Interviewer: The target is an adenine-specific DNA methylase, possibly just one domain of it: MDMRRTWAMPNKNTFTIKPINDLLNKYISQEMTVIDPFANDSKWGTITNDLNPEFDTTHHMDALDFLKMIDSETADIVLYDPPYSVRQVSESYKGFGYEVTQEHTQASWRARHLDEIGRILKPDGIALCFGWNSNGVGKKRNMELVELLVVPHGGSKHDTLVTVEVKKAGDS

The starting design is a 66-residue minibinder: GDEELRRRVDAAEERIRQGRLSAYFQATVEAVKRKRAGEISQEVYNEVMLRLDETYKEQLAREAAQ

Predicted complex (target, then binder):
Amino acid sequence: MDMRRTWAMPNKNTFTIKPINDLLNKYISQEMTVIDPFANDSKWGTITNDLNPEFDTTHHMDALDFLKMIDSETADIVLYDPPYSVRQVSESYKGFGYEVTQEHTQASWRARHLDEIGRILKPDGIALCFGWNSNGVGKKRNMELVELLVVPHGGSKHDTLVTVEVKKAGDS
Amino acid sequence: GDEELRRRVDAAEERIRQGRLSAYFQATVEAVKRKRAGEISQEVYNEVMLRLDETYKEQLAREAAQ
């Protein structure tokens, strides 16, 4: 497992931060099917989702519902960059007219996404998870951590952590 | 090109209407990849994505009524 730590300026467009952009270029090729359930204005995904209808994403729905409509073992890569805090989730859902419940603001909300991410990845498929911790999709979902990128921003800013995990090929 | 993608979407819609819902996701992936490769126009991309969404939603509604 490779581990790197590289300082960069914070940027609301996570995928434009230089060390993160380099990581995306390392793993993503143009022919891949790339799933992005929280895409914002990113162009990295093939099939993309964001609640904000102003973004040019394929879908504008709840992220769990989006992931559930995708067939098992069809994605080469999943980019998982959800809002990083309970406040960010609450503000996003309220901004689009959704009623925010305790269910939306708990770790179980992310866990349900991760279950679907584990399902939709092909064998040897790759998950890149972005956030303030290194939890990723997880070993219990048949993932192996192969790279960790830590991006400190300085001051009182949280570090951005990016996990790269590979789905283990299953034997029959 | 534009006409090849239209033919592929015609086939995907037929499969969707038969209840083969995976054809929806597969066809949307194909359309995105062709547009990114410059193989189809924006006009045809917008057309086929709308057609696929409508056909998919109609099929889901039909299945829910059964």

What is the site like?

Designer: The target offers hydrophobic side chains from strands, Ile35 and Ile47, and from a helical stretch, Phe66 and Met69. Its loops add Met61, Ile70 and polar residues such as Thr33, Thr46, His59 and Asp71. Every structure and effect on binding here is a computed prediction, not a measurement.

Interviewer: Each mutant is compared with the parent, the best design so far. How does Val32Leu, in the binder's second helix, fare?

Designer: It ranks lower. Leucine adds bulk, but neither the start nor this mutant has a reliable placement on the target, so contacts cannot say why.

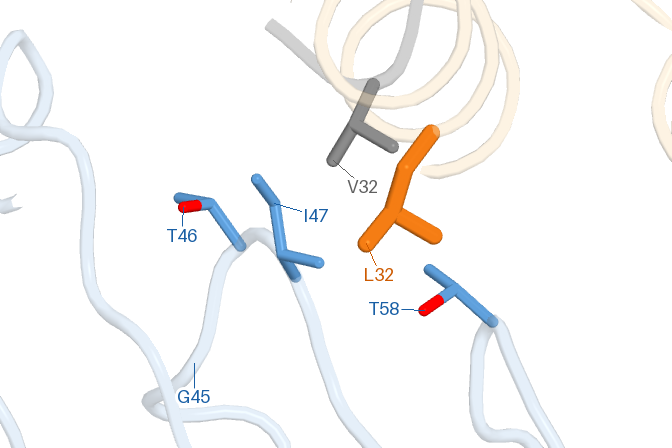
Val32Leu with target Gly45, Thr46, Ile47 and Thr58; close-ups show the old side chain gray, the new one orange and target residues blue. Each close-up shows one of several predicted models, with close polar atoms joined by dashes; the text counts only contacts that most of the models share.

Interviewer: What about Val29Asn + Lys33His + Met49Leu, across helices 2 and 3?

Designer: Predicted binding is reduced. The pose stays uncertain, and the three effects cannot be separated.

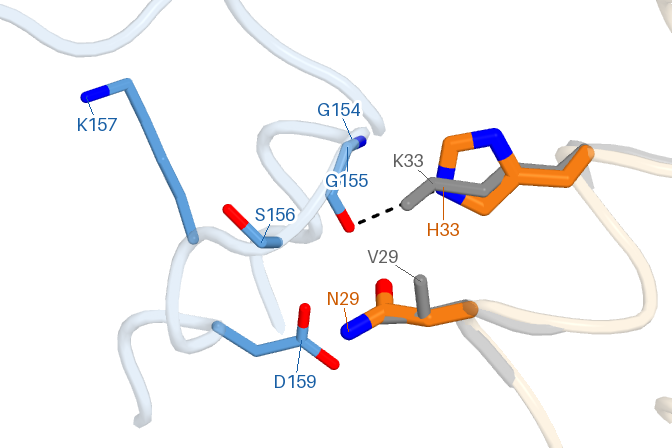
Lys33His and Val29Asn near target Ser156, Lys157 and Asp159, with the parent laid onto the mutant's pose.

Interviewer: And Lys33His alone?

Designer: It is predicted to be damaging. A long, positive side chain becomes a mostly neutral ring, but there is no dependable pose to interpret.

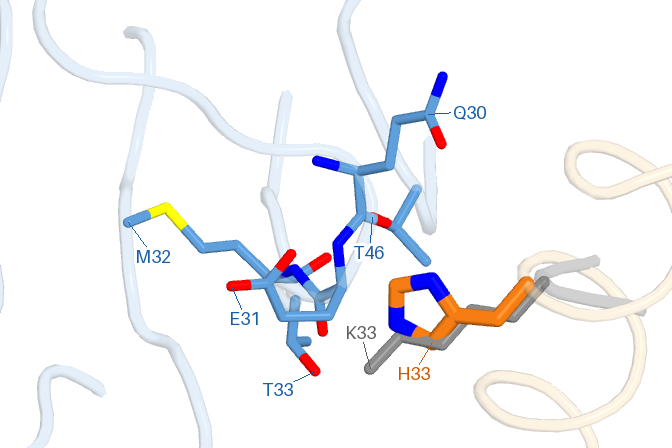
Lys33His with target Gln30, Glu31, Met32, Thr33 and Thr46.

Interviewer: Further along helix 2, what does Arg36Met do?

Designer: That mutant ranks lower. Methionine keeps much of the length without the charge, and the binder's placement remains unresolved.

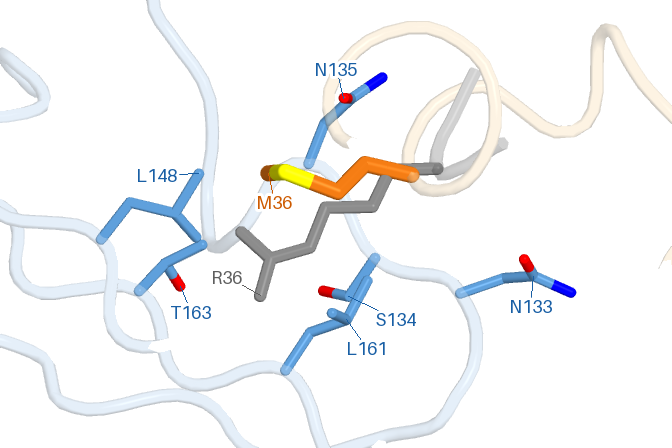
Arg36Met near target Asn133, Asn135, Leu148 and Leu161, with the parent laid onto the mutant's pose.

Interviewer: How about Tyr24Ala + Val32Ala + Lys33Arg?

Designer: Together they are predicted to be harmful. The alanines trim surface that helix 2 might bury, though without a trustworthy pose that is conjecture.

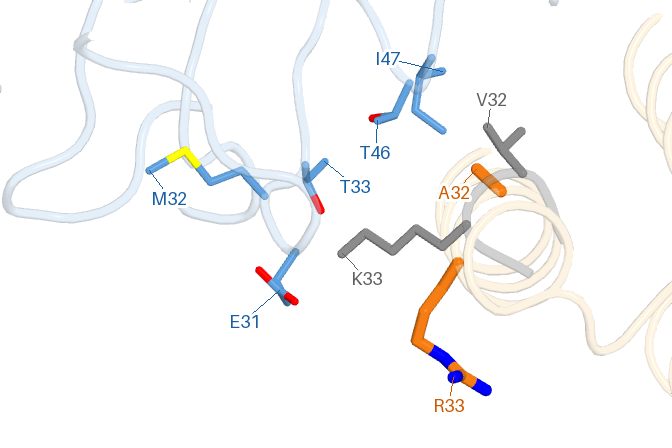
Lys33Arg and Val32Ala with target Glu31, Met32, Thr33, Thr46 and Ile47.

Interviewer: And Arg36Leu?

Designer: Predicted binding is reduced, again with no clear docking to explain it. Neither hydrophobic replacement matches arginine here.

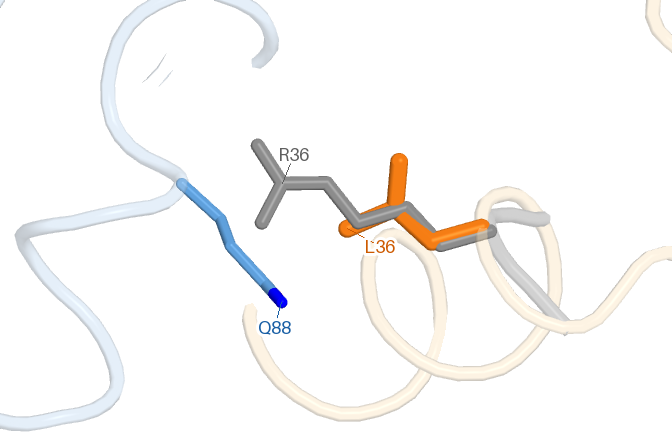
Arg36Leu near target Gln88, with the parent laid onto the mutant's pose.

Interviewer: What happens with Val29Leu, also in helix 2?

Designer: It is predicted to be advantageous, and this mutant becomes the parent. The binder now has a credible pose, with its Leu29 resting against target Thr33 and Ile47. Leucine probably reaches that surface better than valine, and it is also more comfortable in a helix.

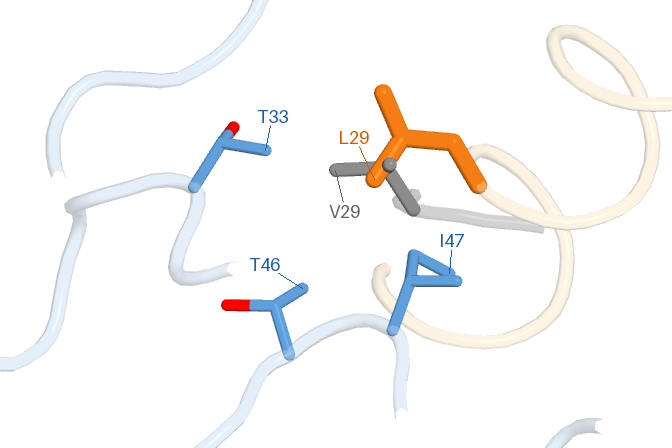
Val29Leu with target Thr33, Thr46 and Ile47.

Interviewer: A turn earlier, what about Gln26Asn?

Designer: It ranks far higher and is carried forward. Both amides hydrogen-bond to target Asp71, so the new contacts lie elsewhere: binder Phe25 now packs against target Phe66 and Met69, and binder Thr28 hydrogen-bonds to target His59. Asparagine is one carbon shorter, so keeping the bond may draw helix 2 closer to the hydrophobic patch.

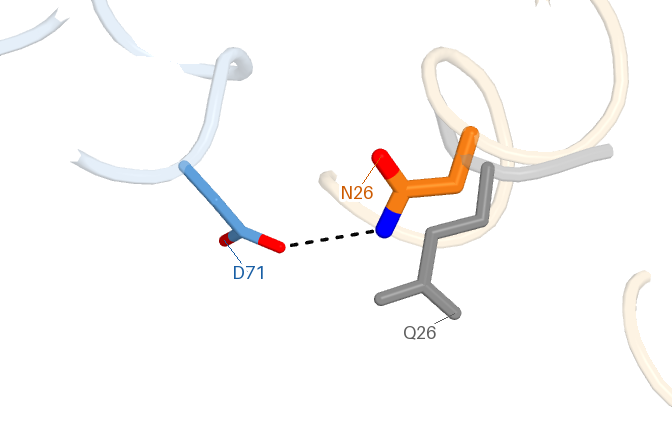
Gln26Asn with target Asp71.

Interviewer: In helix 3, how does Leu50Ala do?

Designer: It is predicted to be tolerated, ranking about the same, so the parent stays. Neither side chain touches the target consistently, which may be why size matters little.

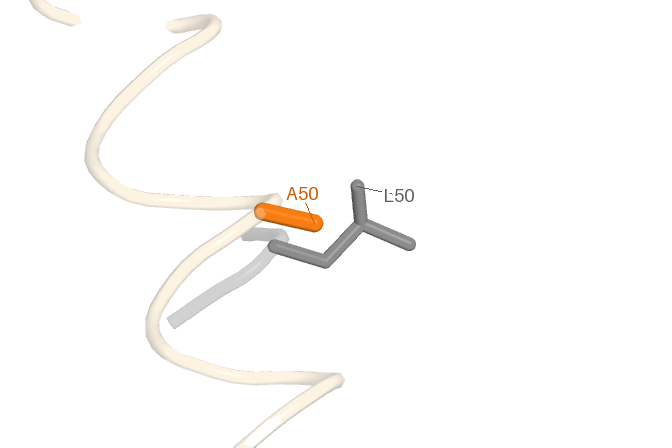
Leu50Ala, with no target residue close enough to draw.

Interviewer: What about Phe25Glu + Leu29Ile + Asp53Asn?

Designer: Predicted binding is greatly reduced, and the pose becomes unreliable. In the parent, Phe25 nestles among target Ile35, Ile47, Phe66, Met69 and Ile70. Binder Leu29 meets target Thr33 and Ile47, while binder Asp53, in helix 3, has no lasting contact. Putting a charge in the hydrophobic patch is the likeliest cause, but that substitution is not isolated.

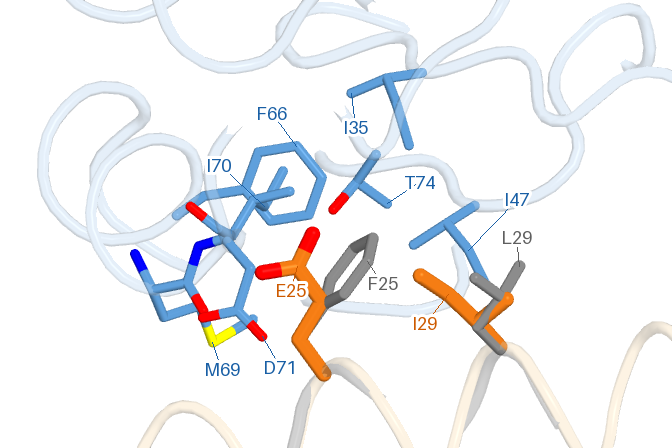
Phe25Glu and Leu29Ile near target Ile35, Ile47, Phe66, Met69 and Ile70, with the mutant laid onto the parent's pose.

Interviewer: And Arg36Glu?

Designer: It is predicted to be very damaging. The parent's arginine hydrogen-bonds to the backbone of target Gly45 and lies against Thr46, whereas the mutant cannot be placed with confidence. Glutamate cannot donate such a bond, and neither can methionine or leucine, which may connect the three results, although the earlier two come from a design with an uncertain pose.

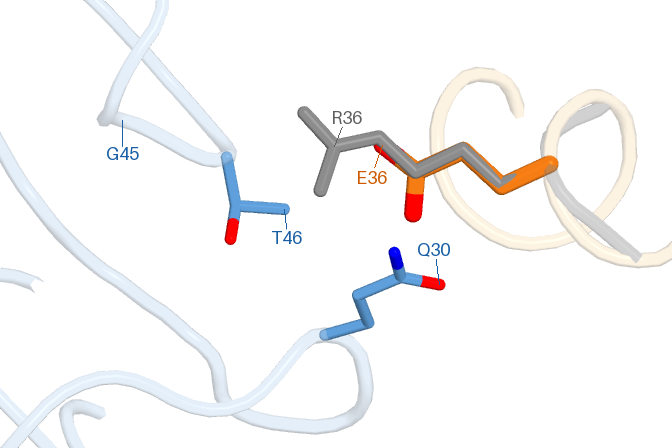
Arg36Glu near target Gln30, Gly45 and Thr46, with the mutant laid onto the parent's pose.

Interviewer: What does Lys33Thr do?

Designer: It ranks far lower. Binder Lys33 hydrogen-bonds to target Thr33, and its replacement makes no stable contact. Threonine may be too short to reach, and its branching near the backbone suits a helix poorly.

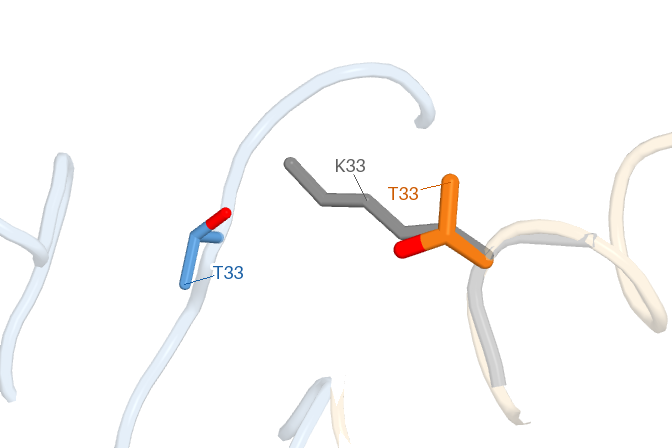
Lys33Thr in the binder, with the target's Thr33.

Interviewer: How about Leu21Ile + Phe25Glu + Arg36Pro, all in helix 2?

Designer: The combination is predicted to be very harmful, leaving no convincing pose. Binder Leu21 only grazes target Met69 in the parent, but the other substitutions remove both the ring in the hydrophobic patch and the bond to target Gly45. Proline may also distort the helix. No single change can take the blame.

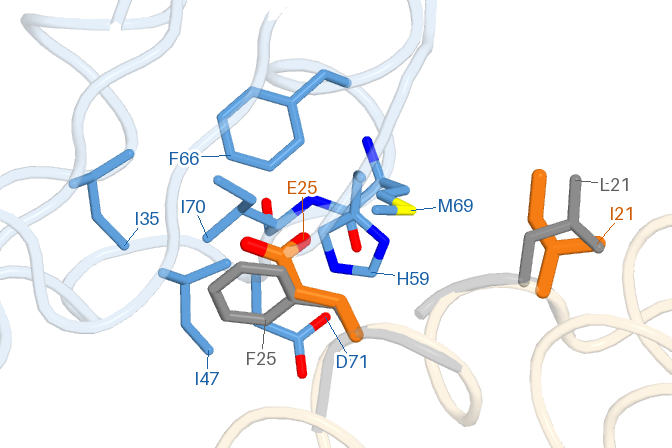
Phe25Glu and Leu21Ile near target Ile35, Ile47, Phe66 and Met69, with the mutant laid onto the parent's pose.

Interviewer: And Arg34Trp, in the same helix?

Designer: Predicted binding is essentially unchanged, and the substitution is not kept. Neither residue holds a contact with the target, so this position probably faces away from the interface.

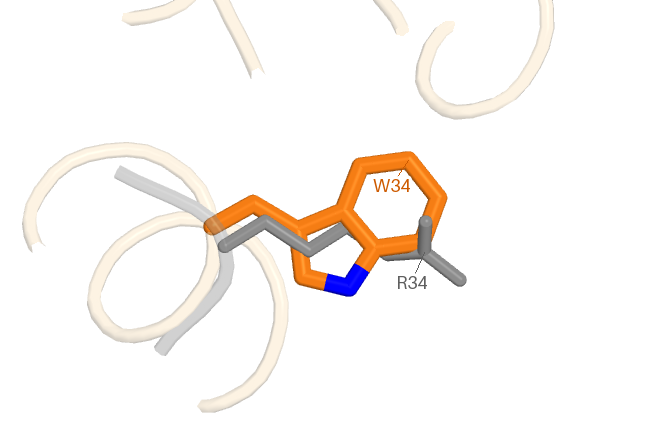
Arg34Trp, with no target residue near enough to show.

Interviewer: In helix 3, what about Tyr56Glu?

Designer: That mutant ranks lower. The tyrosine leans on target Met61, while glutamate finds no regular partner. Binder Ser22 gains a hydrogen bond to the backbone of target Met69, apparently too little to compensate.

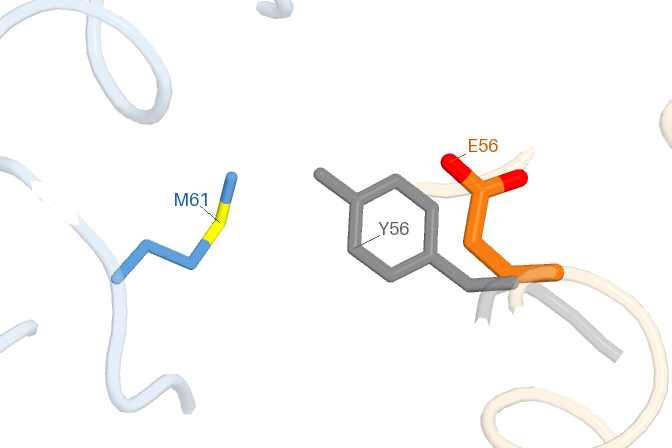
Tyr56Glu with target Met61.

Interviewer: And Tyr56Leu?

Designer: Predicted binding is sharply reduced. Leucine touches target Met69 instead of Met61. Both replacements lose Met61, suggesting that the ring's reach and flat face matter, though the contacts do not explain why leucine fares worse than glutamate.

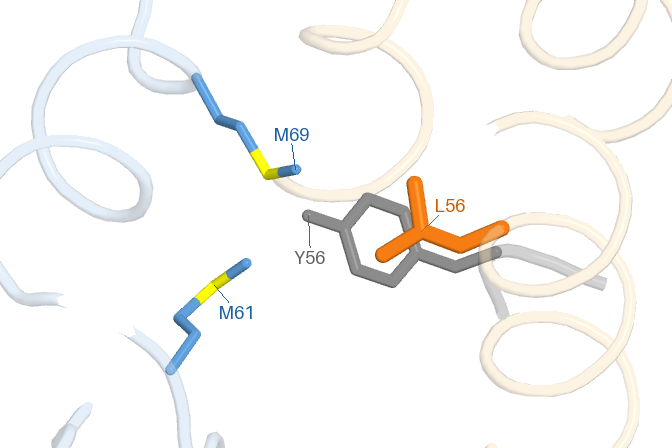
Tyr56Leu with target Met61 and Met69.

Interviewer: What happens with Arg20Lys + Leu21Phe + Glu54Arg?

Designer: The set is predicted to be helpful and is kept. Binder Phe21 packs against target Met69, which leucine only brushes. Binder positions 20, in a loop, and 54, in helix 3, have no persistent contact before or after. Aromatic rings pair well with methionine, making Phe21 a plausible contributor, but no mutant isolates it. The gain comes despite losing the hydrogen bonds from binder Thr28 to target His59 and from binder Lys33 to target Thr33.

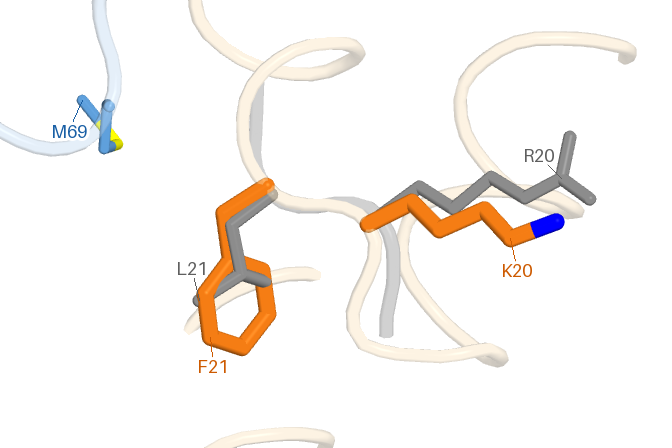
Leu21Phe and Arg20Lys with target Met69.

Interviewer: Which design is best overall?

Designer: The one carrying Arg20Lys + Leu21Phe + Gln26Asn + Val29Leu + Glu54Arg: GDEELRRRVDAAEERIRQGKFSAYFNATLEAVKRKRAGEISQEVYNEVMLRLDRTYKEQLAREAAQ

It ranks far higher than the start, and its interface is predicted with confidence.

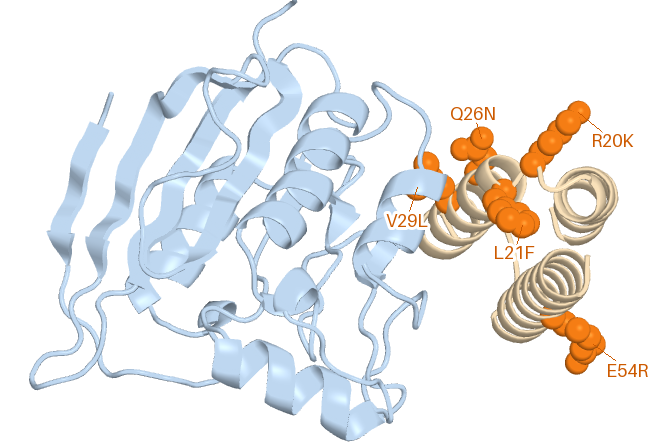
The whole final complex, with the target pale blue, the binder pale orange and side chains that differ from the start as orange spheres.

Interviewer: So what does this target want from a binder?

Designer: The predictions favor a hydrophobic face on helix 2, centred on an aromatic Phe25 against target Ile35, Ile47, Met69 and Ile70. Beside it, binder Leu29 and Val32 cover target Ile47, with leucine preferred at 29 and, in the starting design at least, valine at 32. The binder's Phe21, Tyr24 and Tyr56 gather their rings around target Met69, and Tyr56 also reaches target Met61 from helix 3.

Around that core, they favor polar side chains of suitable length: the short Asn26 for target Asp71, Tyr24 hydrogen-bonding to target His59 with binder Thr28 packed alongside, and the long Arg36 for the target's Gly45 backbone. Binder position 33 does better with lysine than histidine or threonine, although its hydrogen bond is absent from the best design.

Binder positions 34 and 50 tolerate the substitutions tried. The predictions argue against replacing Arg36 or giving up the ring at 56 and, judging only from combined substitutions, against a charge at 25 or a proline in helix 2.